Scientist: The target is a STAS domain-containing protein from Roseateles, possibly just one domain of it, and the binder is a nanobody.

Target sequence: MPMLGADDIEQTSRITELDGLLVASLAPDLGPASLQAFSAAVMARLAATPRRAMVLDCAAVLVMDTHEFARLVELGEMCRMLGTQPYLAALSPGIAIHLALTLQQTPQLRFCRDLDHARSLVQQELA

Starting nanobody: QVQLQESGGGLVQPGGSLRLSCAASGRTISDDYMSWFRQAPGKEREFVAVAEPRGGRTFYADSVQGRFTVSRDDAKNTVYLQMNSLKPEDTAVYYCAIIELRGGQWIPAYWGQGTQVTVSA

Structure prediction before any mutation:
Amino acid sequence: MPMLGADDIEQTSRITELDGLLVASLAPDLGPASLQAFSAAVMARLAATPRRAMVLDCAAVLVMDTHEFARLVELGEMCRMLGTQPYLAALSPGIAIHLALTLQQTPQLRFCRDLDHARSLVQQELA
Amino acid sequence: QVQLQESGGGLVQPGGSLRLSCAASGRTISDDYMSWFRQAPGKEREFVAVAEPRGGRTFYADSVQGRFTVSRDDAKNTVYLQMNSLKPEDTAVYYCAIIELRGGQWIPAYWGQGTQVTVSA
């Protein structure tokens, strides 16, 4: 039997719930196909089970270029079209600051330090 | 009262090097995201570099990647910008800033007064 690589294992479902909050975790490898599959999975889950908020968890992401970040911004806008406010958690602030200022991001995408901060901000903003 | 004091700017020829310093007072910056911005005459202020706390990672604008290096000396409460292979388009006032997360947005919360860098033949 061929041995499965670590990448195959990491491409399993990364969408879970945290106290009623939908959390989608990004894989460390952000290739175009991976981002497309991730985006499709998020949109399918939101269409099936609408939520007021969703967290895109970037804790595993160590690098991200401007094209990859733009795809996440696009995903966030698609979530908003379904009535879901996206929160971007645990993206390294250096990456987030660089990319947000380079792309002149709108305030509709909320940055959070980690999942605990995301939960607090969701309660604060959607109460 | 938090103050950021930039220094080290000046006139340099194309291809030359310059090292900027930003000394902080009124606050220990070891846990802060420290950044550099620049503003050329008639242009908007633009991001140059950021250093994560405690000797973490550094990130750069594409226009300076590979030529500029941001570093910090937390013992001296100071951040530096080493600028190599300088070009006339690097001419600008350079600002040091502390970046904070407020209300779901990363913002420059504190600014220095700036230091002029001029690159001309």
């Amino acid at each position: 039997m061929p041995m499965l690589g670590a990448d195959d294992i990491e491409q399993t479902s990364r969408i879970t719930e945290l106290d009623g909050l939908l959390v989608a975790s990004l894989a460390p490898d952000l290739g175009p196909a991976s981002l497309q599959a991730f985006s499709a999975a998020v949109m399918a889950r939101l269409a099936a089970t609408p939520r007021r908020a969703m967290v895109l968890d970037c804790a595993a992401v160590l690098v991200m270029d401007t094209h990859e970040f733009a795809r996440l911004v696009e995903l966030g806008e698609m979530c908003r079209m379904l009535g879901t406010q996206p929160y971007l958690a645990a993206l390294s602030p250096g990456i987030a600051i660089h990319l947000a200022l380079t792309l002149q991001q709108t305030p509709q995408l909320r940055f959070c330090r980690d999942l605990d901060h995301a939960r607090s901000l969701v309660q604060q903003e959607l109460a | 009262q938090v103050q950021l004091q930039e220094s080290g700017g000046g006139l340099v020829q194309p291809g030359g090097s310059l090292r900027l310093s930003c000394a902080a007072s009124g606050r220990t910056i070891s846990d802060d995201y420290m950044s550099w911005f620049r503003q050329a005459p008639g242009k908007e202020r633009e991001f140059v570099a950021v250093a994560e706390p405690r000797g973490g990672r550094t990130f750069y604008a594409d226009s300076v990647q590979g030529r500029f290096t941001v570093s910090r000396d937390d013992a001296k409460n100071t951040v530096y910008l080493q600028m190599n292979s300088l070009k006339p388009e690097d001419t600008a006032v350079y600002y040091c800033a502390i970046i904070e997360l407020r209300g779901g947005q990363w913002i420059p919360a504190y600014w220095g007064q700036g230091t002029q860098v001029t690159v001309s033949a």

How does this design sit on the target?

Colleague: The structures and binding changes here are all computational predictions, not observations. Numbering runs sequentially along each chain, with no antibody scheme.

The nanobody covers a target helix bearing P93, G94, I95, I97, H98 and L101, using Y33 from CDR1, framework residues F37 and F47, V50 and F59 from CDR2, and I99 and W106 from CDR3. Its E52 and R57 hydrogen-bond to target S92, while CDR3 also reaches the target strand containing F111.

Scientist: The first mutant is I99V, in CDR3, where the isoleucine rests against target I97. What happens?

Colleague: Predicted binding is stronger, and this becomes the baseline. V99 keeps target I97 and adds target L101, though binder Q105 loses its hydrogen bond to the backbone of target P107. The shorter branched side chain may fit more comfortably against the helix.

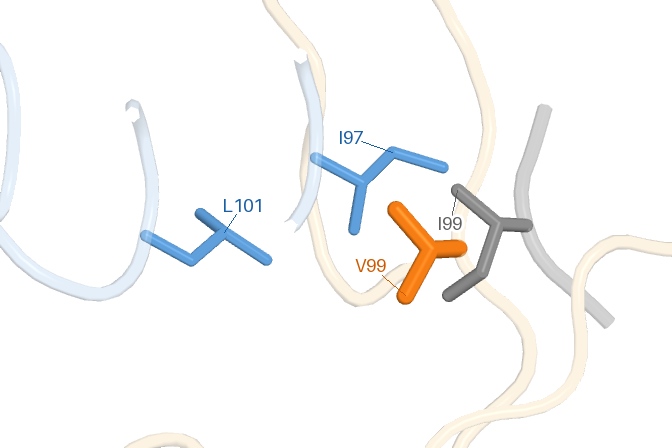
I99V beside target I97 and L101, with the old side chain gray, the new one orange and target residues blue. Here and below, any dashes link polar atoms that lie close in one sampled model; the text follows the consensus of the predictions, so the two can differ.

Scientist: In that baseline, F59 of CDR2 lies against target G94, I95 and H98. What about F59L?

Colleague: It is disfavored by the calculation. The pose shifts, the leucine meets target L62 and S92 instead, and binder F37 loses target L101. New contacts elsewhere apparently do not make up for taking the ring off the helix.

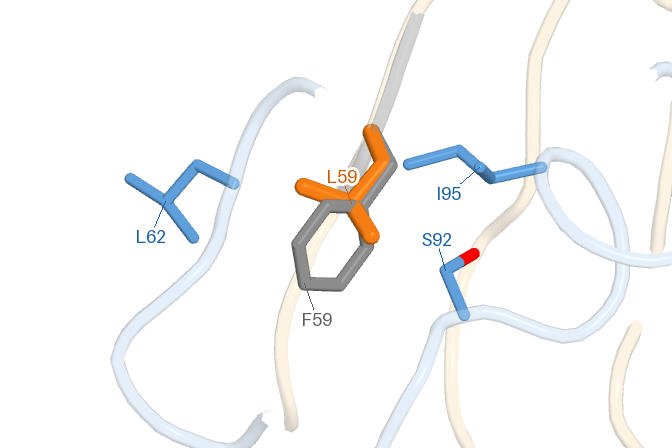
F59L with target L62, S92 and I95, the old binder laid onto the new pose.

Scientist: And F59I, replacing the same helix-facing ring with isoleucine?

Colleague: Computed binding goes down, so F59 stays. Isoleucine reaches only target G94. Both replacements are hydrophobic, which suggests that the breadth of the aromatic ring matters beyond its greasiness.

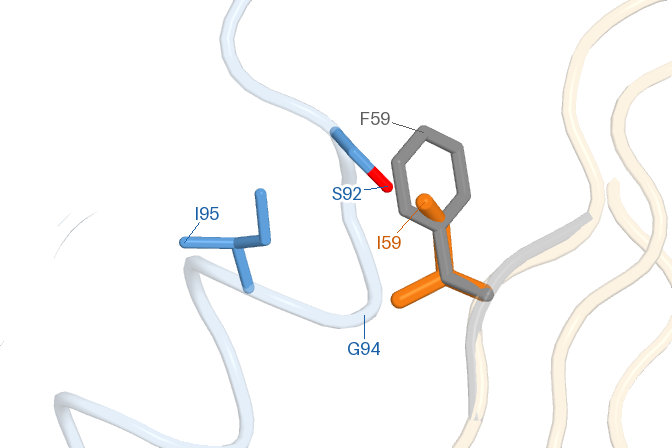
F59I with target S92, G94 and I95, the old binder laid onto the new pose.

Scientist: Y33 in CDR1 contacts target P93 and I97. How does Y33D fare?

Colleague: The change is predicted to be deleterious. Aspartate keeps target P93 and forms a salt bridge with target R113, but gives up I97. The pose also moves, separating binder F37 from target L101. The charge pair probably cannot repay the lost aromatic packing.

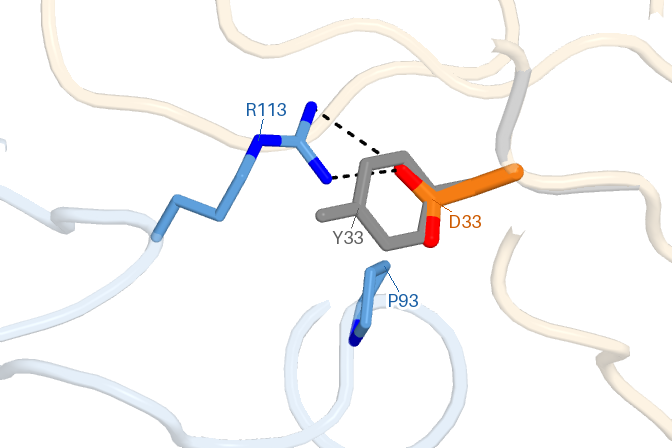
Y33D with target P93 and R113, the old binder laid onto the new pose.

Scientist: The binder's own L101, in CDR3, sits against target F111, R113 and H117. What does L101I do?

Colleague: Predicted binding is weaker. Isoleucine retains those partners and adds target C112, but contacts rearrange elsewhere, with binder F37 losing target L101 and binder F47 trading target H98 for G94. Branching closer to the backbone may alter how the loop sits.

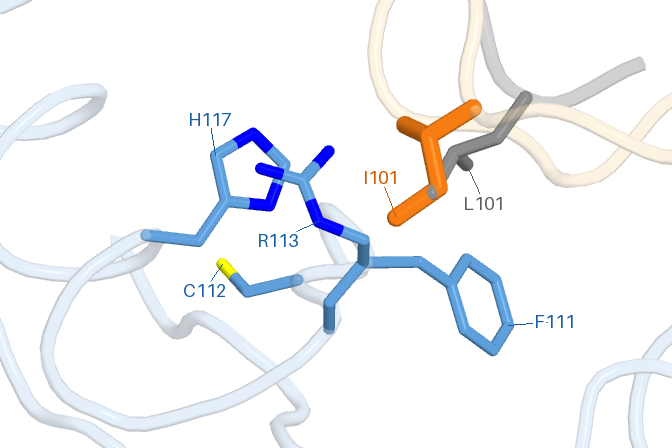
Binder L101I with target F111, C112, R113 and H117.

Scientist: G104 in CDR3 makes a backbone-to-backbone hydrogen bond with target F111. What if it gains a side chain, as in G104H?

Colleague: That is predicted to be neutral, and the baseline keeps glycine. Histidine preserves the backbone bond, contacts target R110 and L121, and hydrogen-bonds to target E125. However, the pose shifts, and binder F37 and F59 lose target L101 and G94, respectively. The gains and losses may cancel.

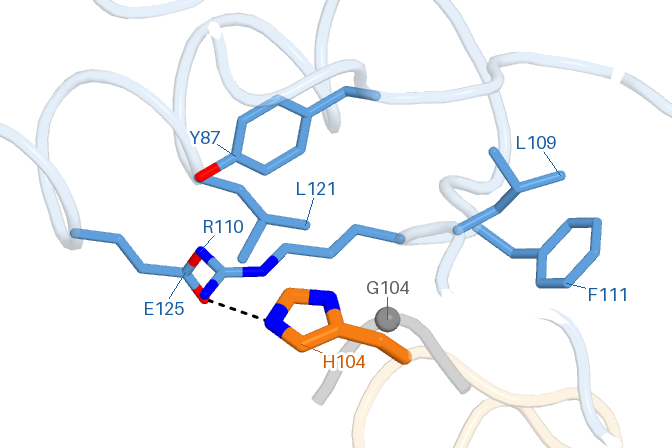
G104H with target Y87, L109, R110, F111, L121 and E125.

Scientist: Binder P108, also in CDR3, only grazes target L101. How about P108V?

Colleague: The calculation disfavors it. Valine has no consistent contact with the target, and so small a difference hardly explains the result. Proline restricts the backbone, so it may help hold the loop in shape.

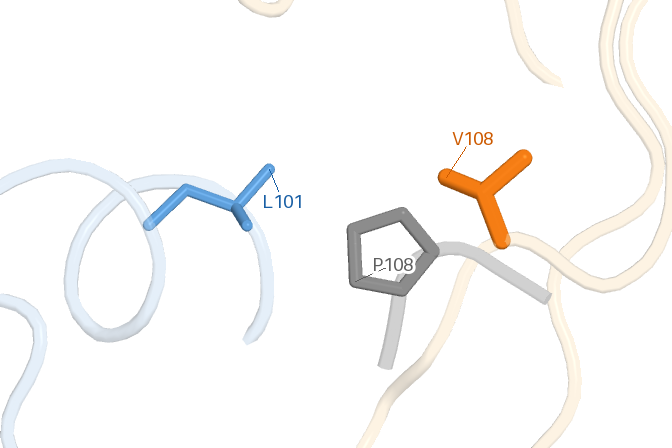
P108V beside target L101.

Scientist: Binder Q105 hydrogen-bonds from CDR3 to the backbone of target L109. What comes of Q105M?

Colleague: Computed binding goes down sharply. Methionine merely brushes target T106, L109 and F111, and the pose shifts. It has a similar length to glutamine but no amide, so the missing hydrogen bond is a likely contributor.

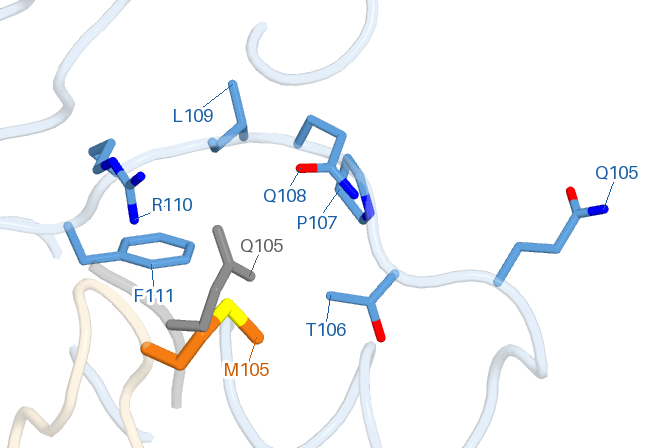
Binder Q105M beside the target stretch from Q105 to F111.

Scientist: In CDR2, R57 donates a hydrogen bond to the backbone of target L62. What happens with R57Y?

Colleague: Predicted binding is much stronger, and the baseline now carries both I99V and R57Y. The tyrosine makes no persistent target contact, so the contacts do not explain the gain. One possibility is that holding a flexible, charged arginine at the interface costs more than its hydrogen bond returns.

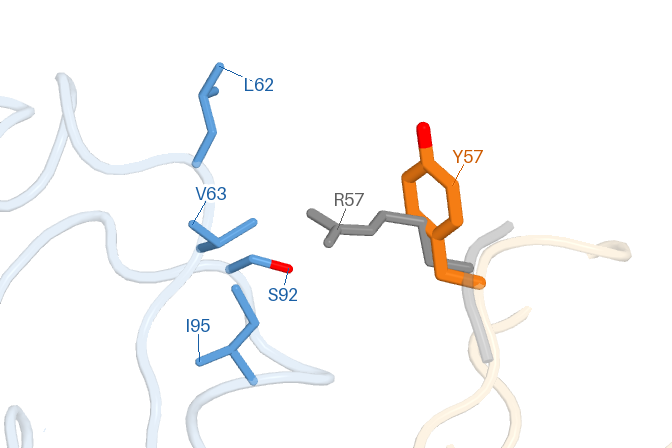
R57Y with target L62, V63, S92 and I95.

Scientist: On this baseline, binder L101 still meets target F111, R113 and H117. How does L101I fare here?

Colleague: It is strongly disfavored by the calculation. Isoleucine holds only target H117, and binder V99 loses target L101, although the backbone of binder G103 gains a bond to target R110. The contacts differ between the two backgrounds, but both results suggest that leucine's shape suits this site better.

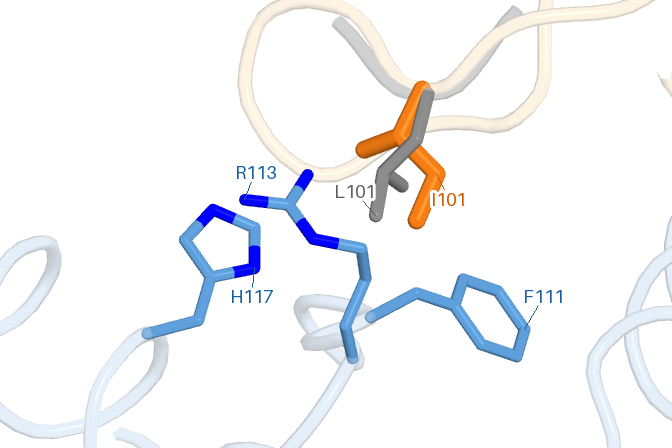
Binder L101I with target F111, R113 and H117.

Scientist: Binder Q105 also retains its bond to the backbone of target L109. What about Q105L?

Colleague: Predicted binding weakens. Leucine only skims target Q105, T106, L109 and R110. Like methionine, it cannot replace the side-chain hydrogen bond, which supports the idea that this target loop prefers a polar partner.

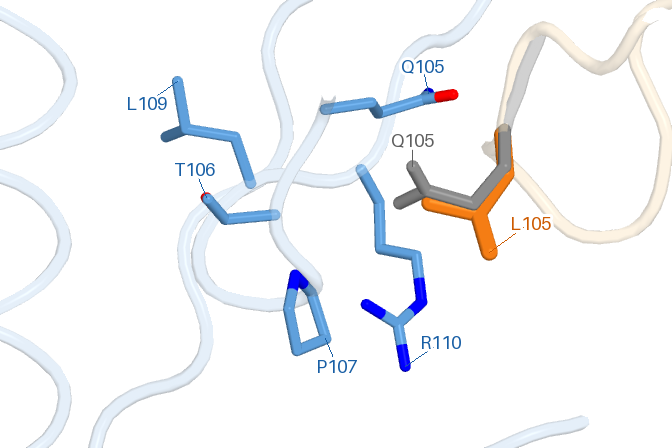
Binder Q105L with target Q105, T106, P107, L109 and R110.

Scientist: Binder V99 nestles against target I97 and L101. What if V99I restores the starting residue, with Y57 present?

Colleague: That is predicted to be highly deleterious, so valine stays. Isoleucine touches the same target residues, leaving no lost contact to blame. Its extra carbon may crowd the helix, consistent with the earlier preference for valine.

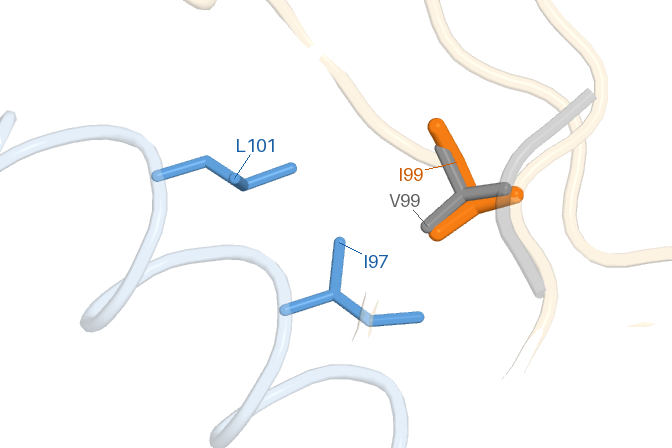
V99I with target I97 and L101.

Scientist: I107 in CDR3 has no lasting contact with the target. What does I107L do?

Colleague: Computed binding drops. Leucine makes only a glancing contact with target Q105, which does not account for the result. An effect on loop conformation is plausible, since the position lies between binder W106 and P108.

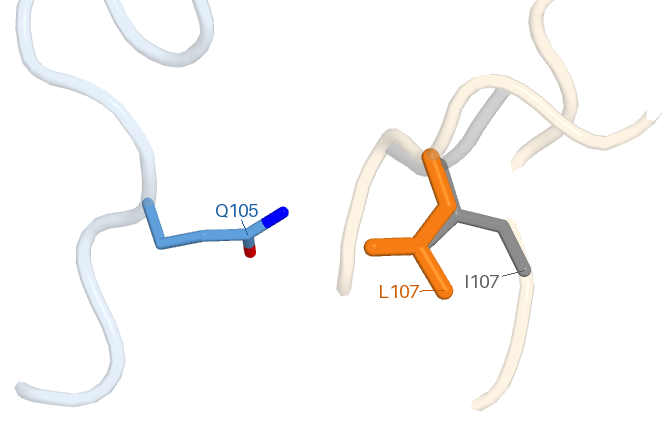
I107L beside target Q105.

Scientist: V50 in CDR2 leans on target I97. How does the V50S mutant compare?

Colleague: Its predicted binding is much weaker. Serine loses target I97 and scarcely reaches target G94. A small polar group probably leaves this hydrophobic patch poorly filled, and burying a hydroxyl without a partner is generally costly.

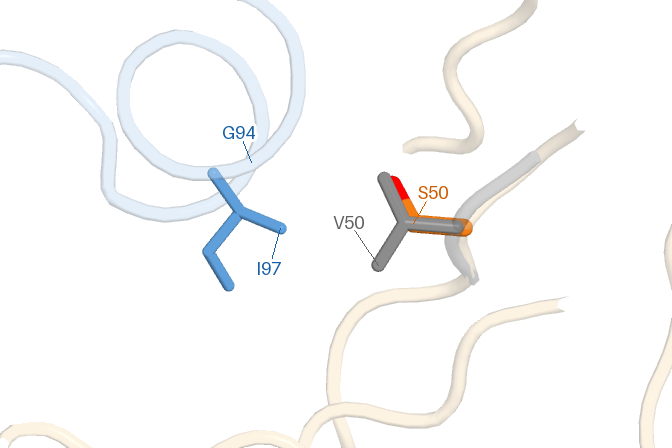
V50S with target G94 and I97.

Scientist: W106 in CDR3 contacts target P93, A96, I97 and F111. What about W106L?

Colleague: The calculation disfavors it heavily. It yields no reliable placement of the mutant on the target, so the leucine's contacts are unknown. Tryptophan spans the target's helix and strand, and leucine is probably too small to do the same.

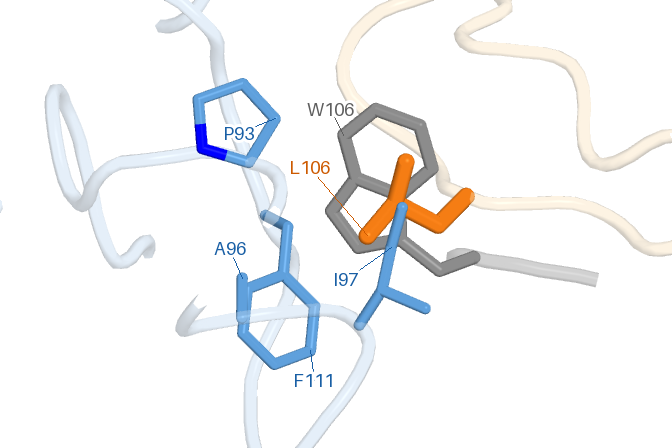
W106L with target P93, A96, I97 and F111, the mutant laid onto the earlier design's pose.

Scientist: Binder G104 still pairs its backbone with that of target F111. What is the effect of G104D?

Colleague: Computed binding falls steeply. Aspartate keeps the backbone bond and adds a salt bridge with target R110, so the contacts alone do not explain it. Histidine is tolerated on the earlier baseline, which points toward charge more than size. A carboxylate may be costly to strip of water here, or be repelled by target E125.

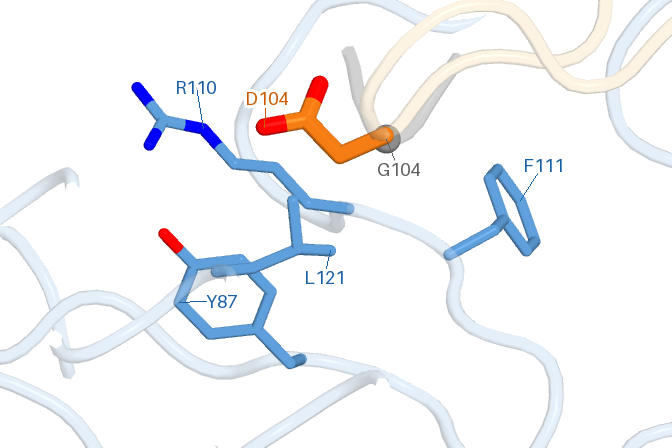
G104D with target Y87, R110, F111 and L121.

Scientist: Which design comes out best overall?

Colleague: The one carrying I99V and R57Y. Its predicted binding is much stronger than that of the starting design, and its interface is modelled with confidence.

Final nanobody: QVQLQESGGGLVQPGGSLRLSCAASGRTISDDYMSWFRQAPGKEREFVAVAEPRGGYTFYADSVQGRFTVSRDDAKNTVYLQMNSLKPEDTAVYYCAIVELRGGQWIPAYWGQGTQVTVSA

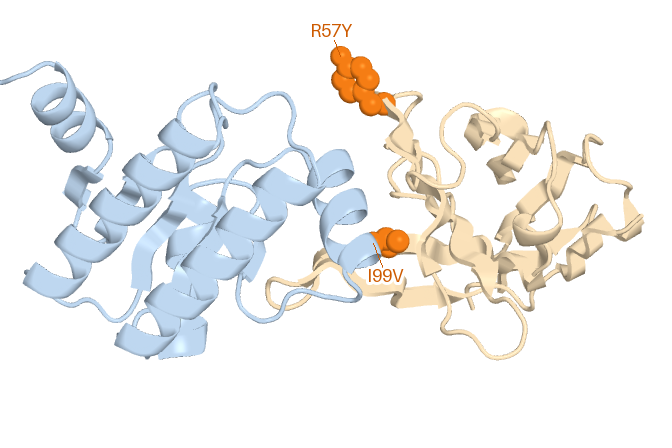
The whole final complex, with the target pale blue, the binder pale orange and the changed side chains, Y57 and V99, as orange spheres.

Scientist: So what does this target want from a binder?

Colleague: The predictions favor a closely fitted hydrophobic cover for the target helix from P93 to L101. Binder Y33, F59 and W106 supply broad aromatic surfaces, with W106 also reaching target F111, while V50 and V99 supply compact nonpolar side chains against target I97. Binder F37 and F47 complete the cover, and hydrogen bonds join binder E52 to target S92 and G94 and the backbone of binder Y60 to target H98, though no mutant tests those positions.

Along the target strand and its neighboring loops, the calculation favors leucine at binder 101 and glutamine at 105 for its bond to the target backbone, with G104 pairing backbone to backbone. It also prefers tyrosine to arginine at binder 57, and keeping binder I107 and P108, despite their scant contact.

The changes to avoid are shrinking the aromatics, making binder 50 polar or 105 nonpolar, and putting isoleucine at 99 or 101. Aspartate at binder 33 or 104 also weakens predicted binding, even though each forms a salt bridge with a target arginine.